Target, a DUF4926 domain-containing protein from Oxalobacteraceae: MKFEQYDVVRLKGLHMQVRDHADEFNLRLPVAGDVATIVEVYSKPPGYVLECSDRTGITQWLIAFGPDDVELELVE

Starting binder, a 122-residue nanobody: QVQLQESGGGLVQAGGSLRLSCAASGTDFRILAMGWYRQAPGKEREFVATIYGSGSIRYADSVKGRFTISRDNAKNTVYLQMNSLKPEDTAVYYCAVLAVSISSFVESYPYWGQGTQVTVSS

This is the structural model for those sequences.
Amino acid sequence: MKFEQYDVVRLKGLHMQVRDHADEFNLRLPVAGDVATIVEVYSKPPGYVLECSDRTGITQWLIAFGPDDVELELVE
Amino acid sequence: QVQLQESGGGLVQAGGSLRLSCAASGTDFRILAMGWYRQAPGKEREFVATIYGSGSIRYADSVKGRFTISRDNAKNTVYLQMNSLKPEDTAVYYCAVLAVSISSFVESYPYWGQGTQVTVSS
Repeated sequence: MKFEQYDVVRLKGLHMQVRDHADEFNLRLPVAGDVATIVEVYSKPPGYVLECSDRTGITQWLIAFGPDDVELELVE
Repeated sequence: QVQLQESGGGLVQAGGSLRLSCAASGTDFRILAMGWYRQAPGKEREFVATIYGSGSIRYADSVKGRFTISRDNAKNTVYLQMNSLKPEDTAVYYCAVLAVSISSFVESYPYWGQGTQVTVSS
């Protein structure tokens, strides 16, 4: 399924070892069940940049995922 | 490649103010986030502030209320307004930028500036 910029998605699965960016731009690593917004979409090669924020609007993580790195579903 | 140009460091008396700037330039990259870190002699590099493309902002507790991060998206430039400076703020301040390639994406990558010295005298 293709997703578009600014779609809200849930991480169904995580199939990559995410590099630790907690000291620079990420407060924590992503986990399955996280809800994130697609902020960039790539087509060649396919991929998404996702941003997850907490309830107060503070970005928890912002990570680029390749096509096989993560399993996503649209949140309506 | 992303190239970073920092400016604004210098010597200032306690209670004074400085404004740091960091301009990011390059082709084939989109800037996702920009921020500032600092390292005092003999200490680990520590987080100061980050601003994300979404407008989300995060500060270290030690600088809240005194420092303000902002960015000019048209210029890909991040600023750090530092007010009420203390001798404890003396450090090399590093600009950091999280960027991703527009044309050949694999993963985002953090880029670092060369650092600018801030010295706060008592």

The site combined target strand residues, including Glu40, Tyr42, Glu51 and Leu62, with loop residues such as Glu24 and Phe25. Side chains from all three of the nanobody's complementarity-determining regions (CDRs) gathered around target Phe25, while framework residues Tyr37 and Trp112 met target Glu24. Numbering is sequential along each chain and follows no antibody scheme, and all edits were in the binder. All structures and binding effects were computed and would need confirming by experiment.

In summary, Pro110Ile in CDR3 was a predicted improvement. Proline had only grazed target Glu24 and Phe25, whereas isoleucine packed against both and reached Asp23. A branched, nonpolar side chain probably fitted this target loop more closely, and the mutant became the running best.

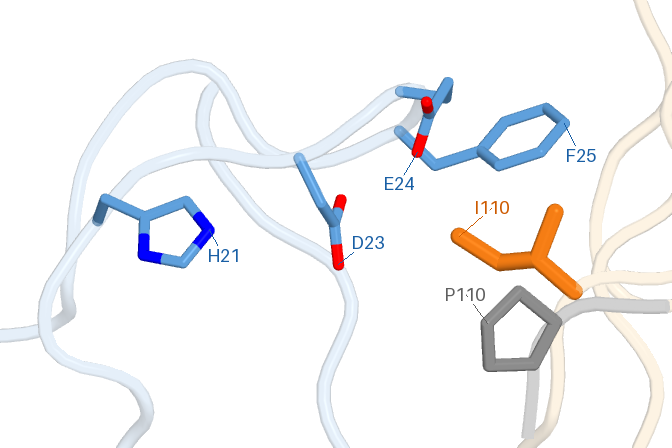
Pro110Ile is shown with the old side chain in gray, the new one in orange, and target His21, Asp23, Glu24 and Phe25 in blue. Each close-up shows one of several predicted models, with close polar atoms joined by dashes; the text goes by what most predictions agree on, which may be fewer bonds.

When Gly35Val was introduced into CDR1 of the running best, predicted binding declined. Valine rested on target Phe25, which glycine had hardly reached, but binder Ala96 lost that ring and binder Tyr37 lost its hydrogen bond to the target Glu24 backbone. The added bulk may have crowded the target loop.

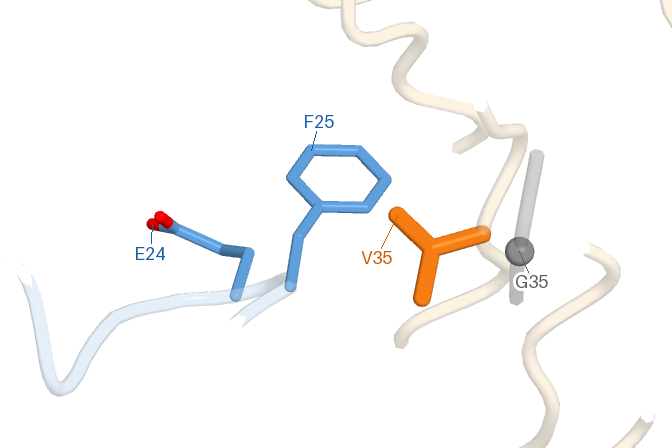
Gly35Val is shown with target Glu24 and Phe25.

It seemed that Phe105Tyr in CDR3 left predicted affinity where it was. Phenylalanine had lain against target Pro45, Pro46, Gly47, Phe65 and Gly66, while tyrosine only brushed Pro45. The contacts did not explain why this loss was tolerated, and the edit was not kept.

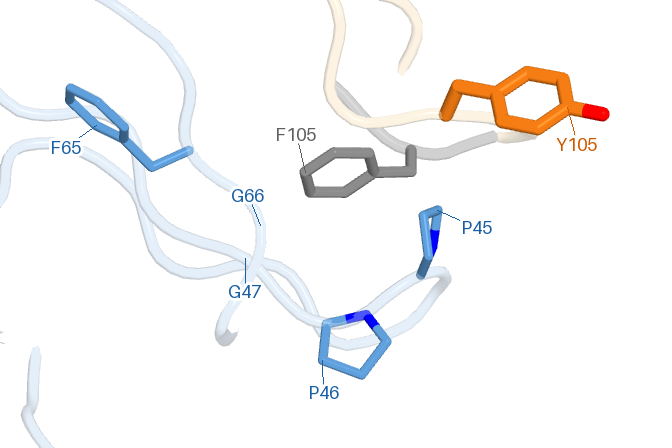
Phe105Tyr is shown with target Pro45, Pro46, Gly47, Phe65 and Gly66.

The computed effect of Ile110Asn was unfavorable for binding. Asparagine stayed on target Phe25 and hydrogen-bonded to Glu24, but gave up the packing against Asp23 and Glu24. The polar contact was apparently a poor exchange for a hydrocarbon side chain beside the ring.

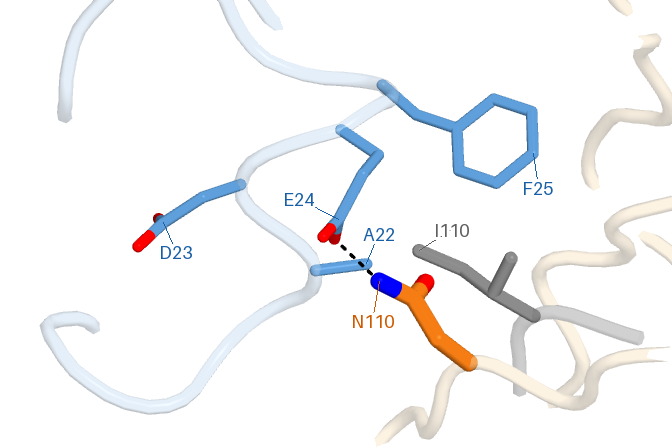
Ile110Asn is shown with target Ala22, Asp23, Glu24 and Phe25.

Tyr52Phe in CDR2 amounted to a predicted setback. The ring still met target Phe25, Thr59 and Leu62, but without the hydroxyl the hydrogen bond to the Phe25 backbone was gone, and the binder shifted. That bond may have helped to fix its orientation.

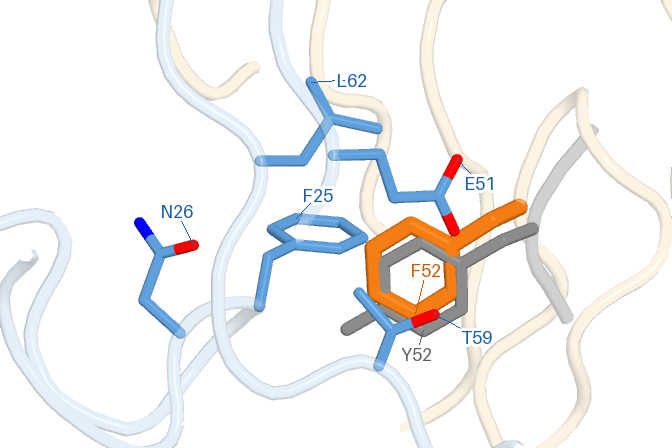
Tyr52Phe is shown with target Phe25, Asn26, Glu51, Thr59 and Leu62.

With Leu98Asn introduced into CDR3, modelled binding improved. Both side chains packed against target Phe25, so the local contact did not explain the gain. A possible contribution came from CDR2, where binder Ser54 settled against target Val39 and binder Ser56 switched its hydrogen bond from target Thr59 to Glu51. The edit joined Pro110Ile in the running best.

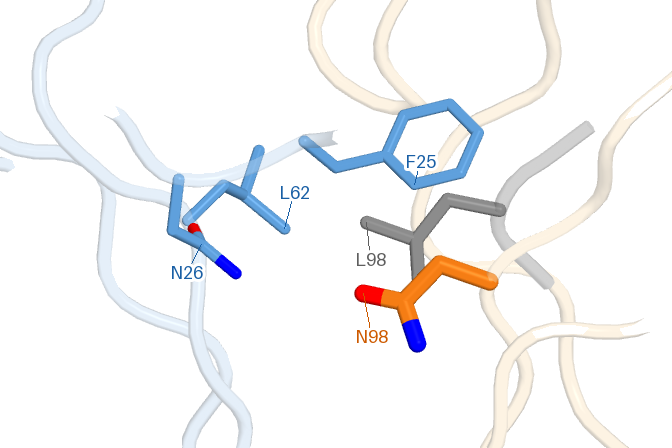
Leu98Asn is shown with target Phe25, Asn26 and Leu62.

Together, Arg58Ser in CDR2 and Asn98Gly and Ile110Val in CDR3 appeared to leave predicted affinity lower. The binder took a different pose, in which position 58 left target Leu27 and Ile58, position 98 left target Phe25, and Val110 found no stable partner. Shortening three contacting side chains may have removed too much support, though no single edit could be blamed.

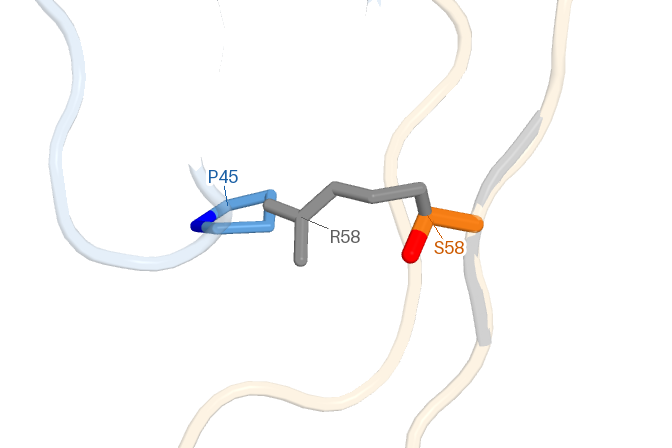
Arg58Ser is shown near target Pro45, with the old binder laid onto the new pose.

For Ile110Val alone, the computed effect on binding was neutral. Valine lost target Asp23 and Glu24 but stayed against Phe25, suggesting that nonpolar contact with the ring mattered more than reach. The running best retained isoleucine.

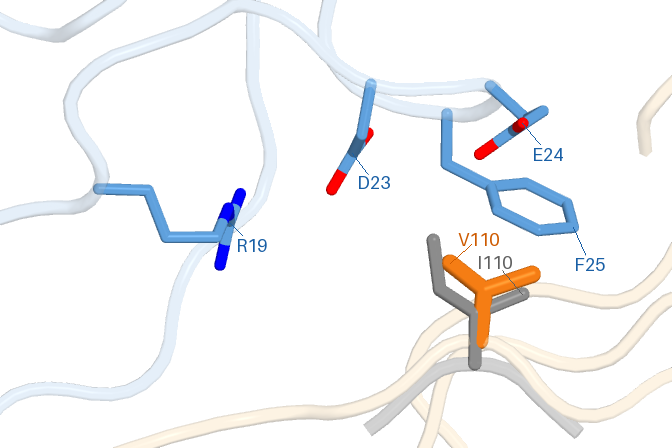
Ile110Val is shown with target Arg19, Asp23, Glu24 and Phe25.

The prediction for Tyr52Gly was a large setback. Removing the side chain eliminated both the hydrogen bond to the target Phe25 backbone and the packing against Thr59 and Leu62. Binder Ser54 and Val100 also parted from target Val39 and Ala64, respectively. The penalty exceeded that of phenylalanine, implying that the ring contributed as well as the hydroxyl.

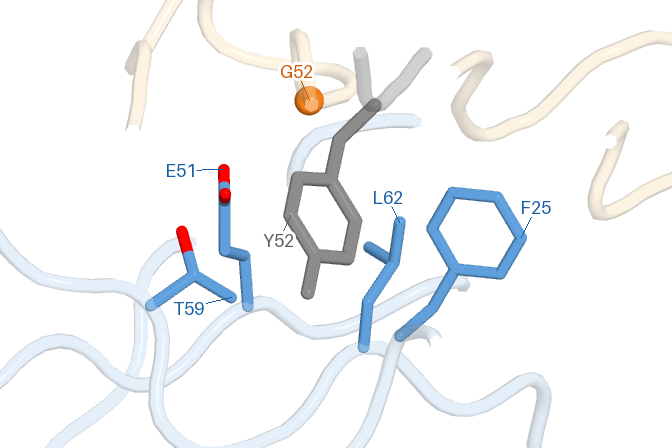
Tyr52Gly is shown with target Phe25, Glu51, Thr59 and Leu62.

When Asn98Ser, Phe105Gly and Ile110Thr were introduced together, predicted binding fell sharply. Serine still met target Phe25, but glycine gave up the aromatic packing against target Tyr42, Pro45, Ala64 and Phe65, and threonine only skimmed target Asp23, Glu24 and Phe25. Loosening CDR3 at two patches was a plausible cause, although the edits were not tested separately.

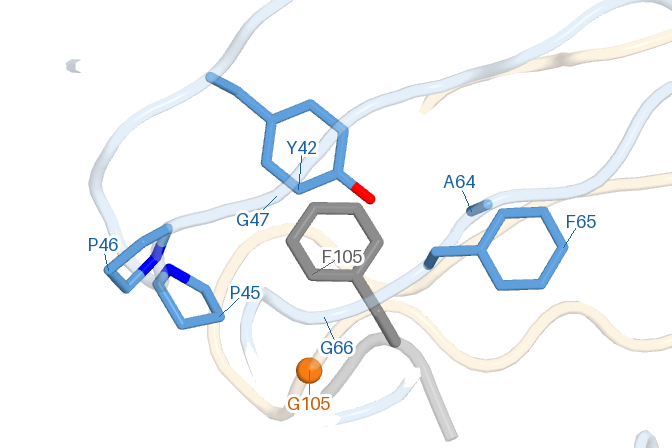
Phe105Gly is shown with target Tyr42, Pro45, Ala64, Phe65 and their neighbors.

Phe105Tyr, now in a binder carrying Asn98, seemed to leave modelled affinity unchanged. This time tyrosine kept the contacts with target Tyr42, Pro45, Ala64 and Phe65, added Pro46, Gly47 and Gly66, and hydrogen-bonded to the Pro45 backbone. The cost of removing water from the hydroxyl may have offset these additions. The mutant was not carried forward.

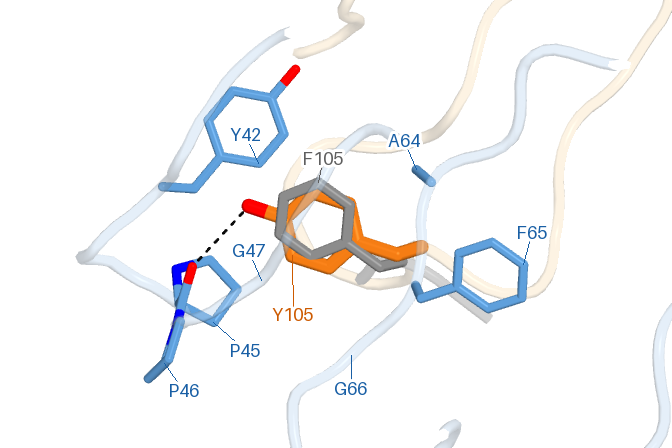
Phe105Tyr is shown with target Tyr42, Pro45 to Gly47, and Ala64 to Gly66.

Val106Ser in CDR3 was computed to be neutral for binding. Valine had no persistent contact in the running best, and serine lay only at the edge of target Arg19. With little interaction to gain or lose, the position appeared tolerant, and valine stayed.

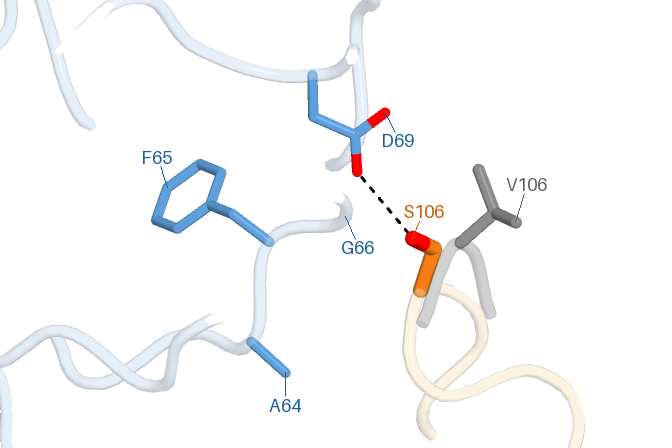
Val106Ser is shown with target Ala64, Phe65, Gly66 and Asp69.

Tyr52Val was, in sum, a large predicted setback. Valine kept contact with target Leu62 but lost Thr59 and the hydrogen bond to the Phe25 backbone, while binder Arg58 and Val100 came away from target Ile58 and Ala64, respectively. Hydrophobicity alone apparently could not replace the length and polar tip of tyrosine.

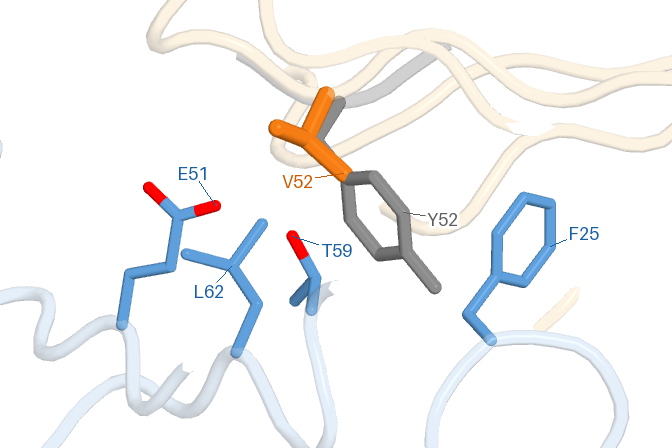
Tyr52Val is shown with target Phe25, Glu51, Thr59 and Leu62.

When Arg30Ile in CDR1, Gly53Ile in CDR2 and Phe105Tyr were introduced together, predicted binding improved. Binder Ile30 stayed against target Tyr42, giving up arginine's hydrogen bond to it and the salt bridge to target Glu40. Binder Ile53 packed against target Glu40 and Leu62, where glycine had made only marginal contact with Val39 and Leu62. Binder Tyr105 left target Tyr42 but again bonded to the Pro45 backbone and covered the surrounding patch. Because Phe105Tyr alone had been neutral, the gain probably involved one or both isoleucines, though neither was isolated. All three edits entered the running best.

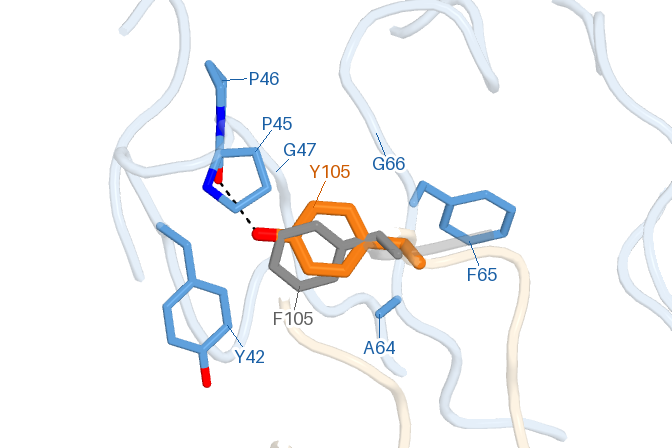
Phe105Tyr in the triple mutant is shown with target Tyr42, Pro45 to Gly47, and Ala64 to Gly66.

Gly35Asn appeared to leave predicted affinity far lower. Like glycine, asparagine scarcely met target Phe25, yet binder Thr50 and Ala96 both lost that ring, and binder Arg58 lost target Ile58. As with valine, a side chain here seemed to disturb the surrounding packing.

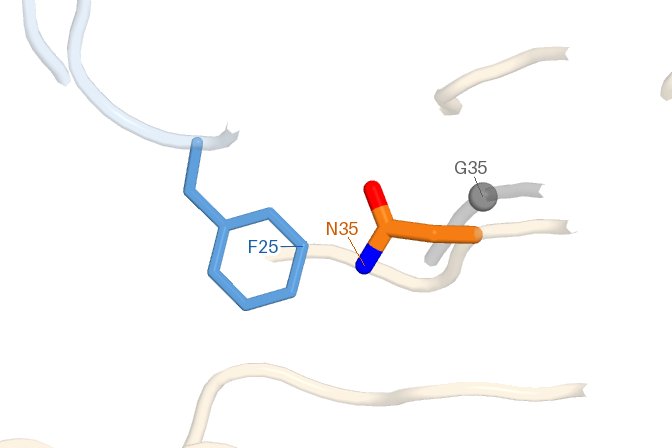
Gly35Asn is shown with target Phe25.

The modelled effect of Ser108His in CDR3 was neutral for binding. Histidine lay against target Arg19 and hydrogen-bonded to it, where serine had made only glancing contact, while binder Tyr105 lost target Gly66. A bond to a flexible loop arginine may have been worth little in competition with water. Serine was retained.

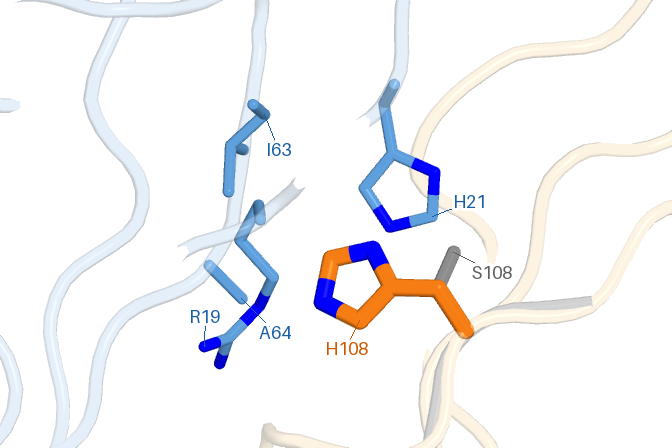
Ser108His is shown with target Arg19, His21, Ile63 and Ala64.

Tyr52Asn came out as a predicted setback. Asparagine retained target Leu62 but lost the packing against Phe25 and Thr59, and its amide was presumably too short to restore the bond to the Phe25 backbone. The contacts did not explain why the penalty was milder than for valine.

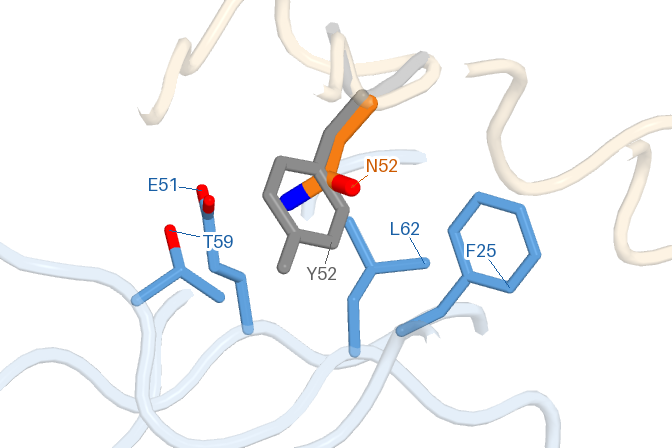
Tyr52Asn is shown with target Phe25, Glu51, Thr59 and Leu62.

The best design overall carried Arg30Ile, Gly53Ile, Leu98Asn, Phe105Tyr and Pro110Ile. It was predicted to bind far better than the starting nanobody, and its interface was modelled with confidence.

Final binder: QVQLQESGGGLVQAGGSLRLSCAASGTDFIILAMGWYRQAPGKEREFVATIYISGSIRYADSVKGRFTISRDNAKNTVYLQMNSLKPEDTAVYYCAVNAVSISSYVESYIYWGQGTQVTVSS

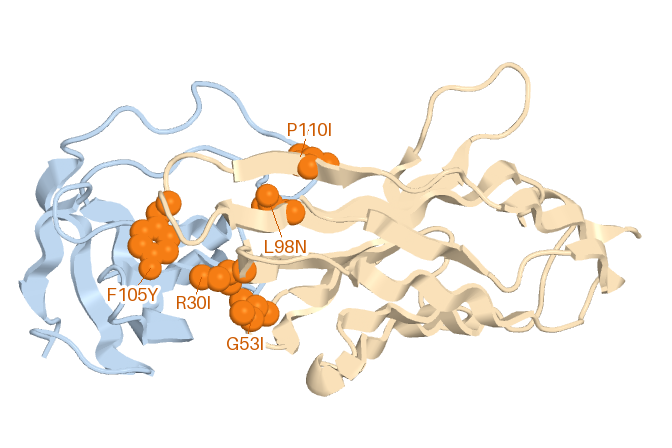
The final complex is shown with the target in pale blue, the binder in pale orange, and side chains that differ from the start as orange spheres.

The predictions favored a binder that enclosed target Phe25 without crowding it. Tyrosine was preferred at binder position 52, where it combined ring packing with a bond to the target backbone, and every replacement fared worse. Position 110 favored a branched hydrophobic residue, isoleucine or valine, position 98 favored asparagine over leucine, and position 35 was best left as glycine. Binder Tyr37 and Trp112 against target Glu24, and binder Arg58 against target Leu27 and Ile58, completed this part of the modelled interface.

Elsewhere, the predictions accepted either phenylalanine or tyrosine at binder position 105, over target Pro45 and Phe65, and favored isoleucines at 30 and 53 as a set with Tyr105. Binder Ser54 and Ser56 supplied hydrogen bonds to target Glu51, whereas the polar replacements at binder positions 106 and 108 brought no computed benefit. The predictions argued against adding bulk at binder position 35, removing the ring or hydroxyl at 52, and shrinking several contacting side chains at once.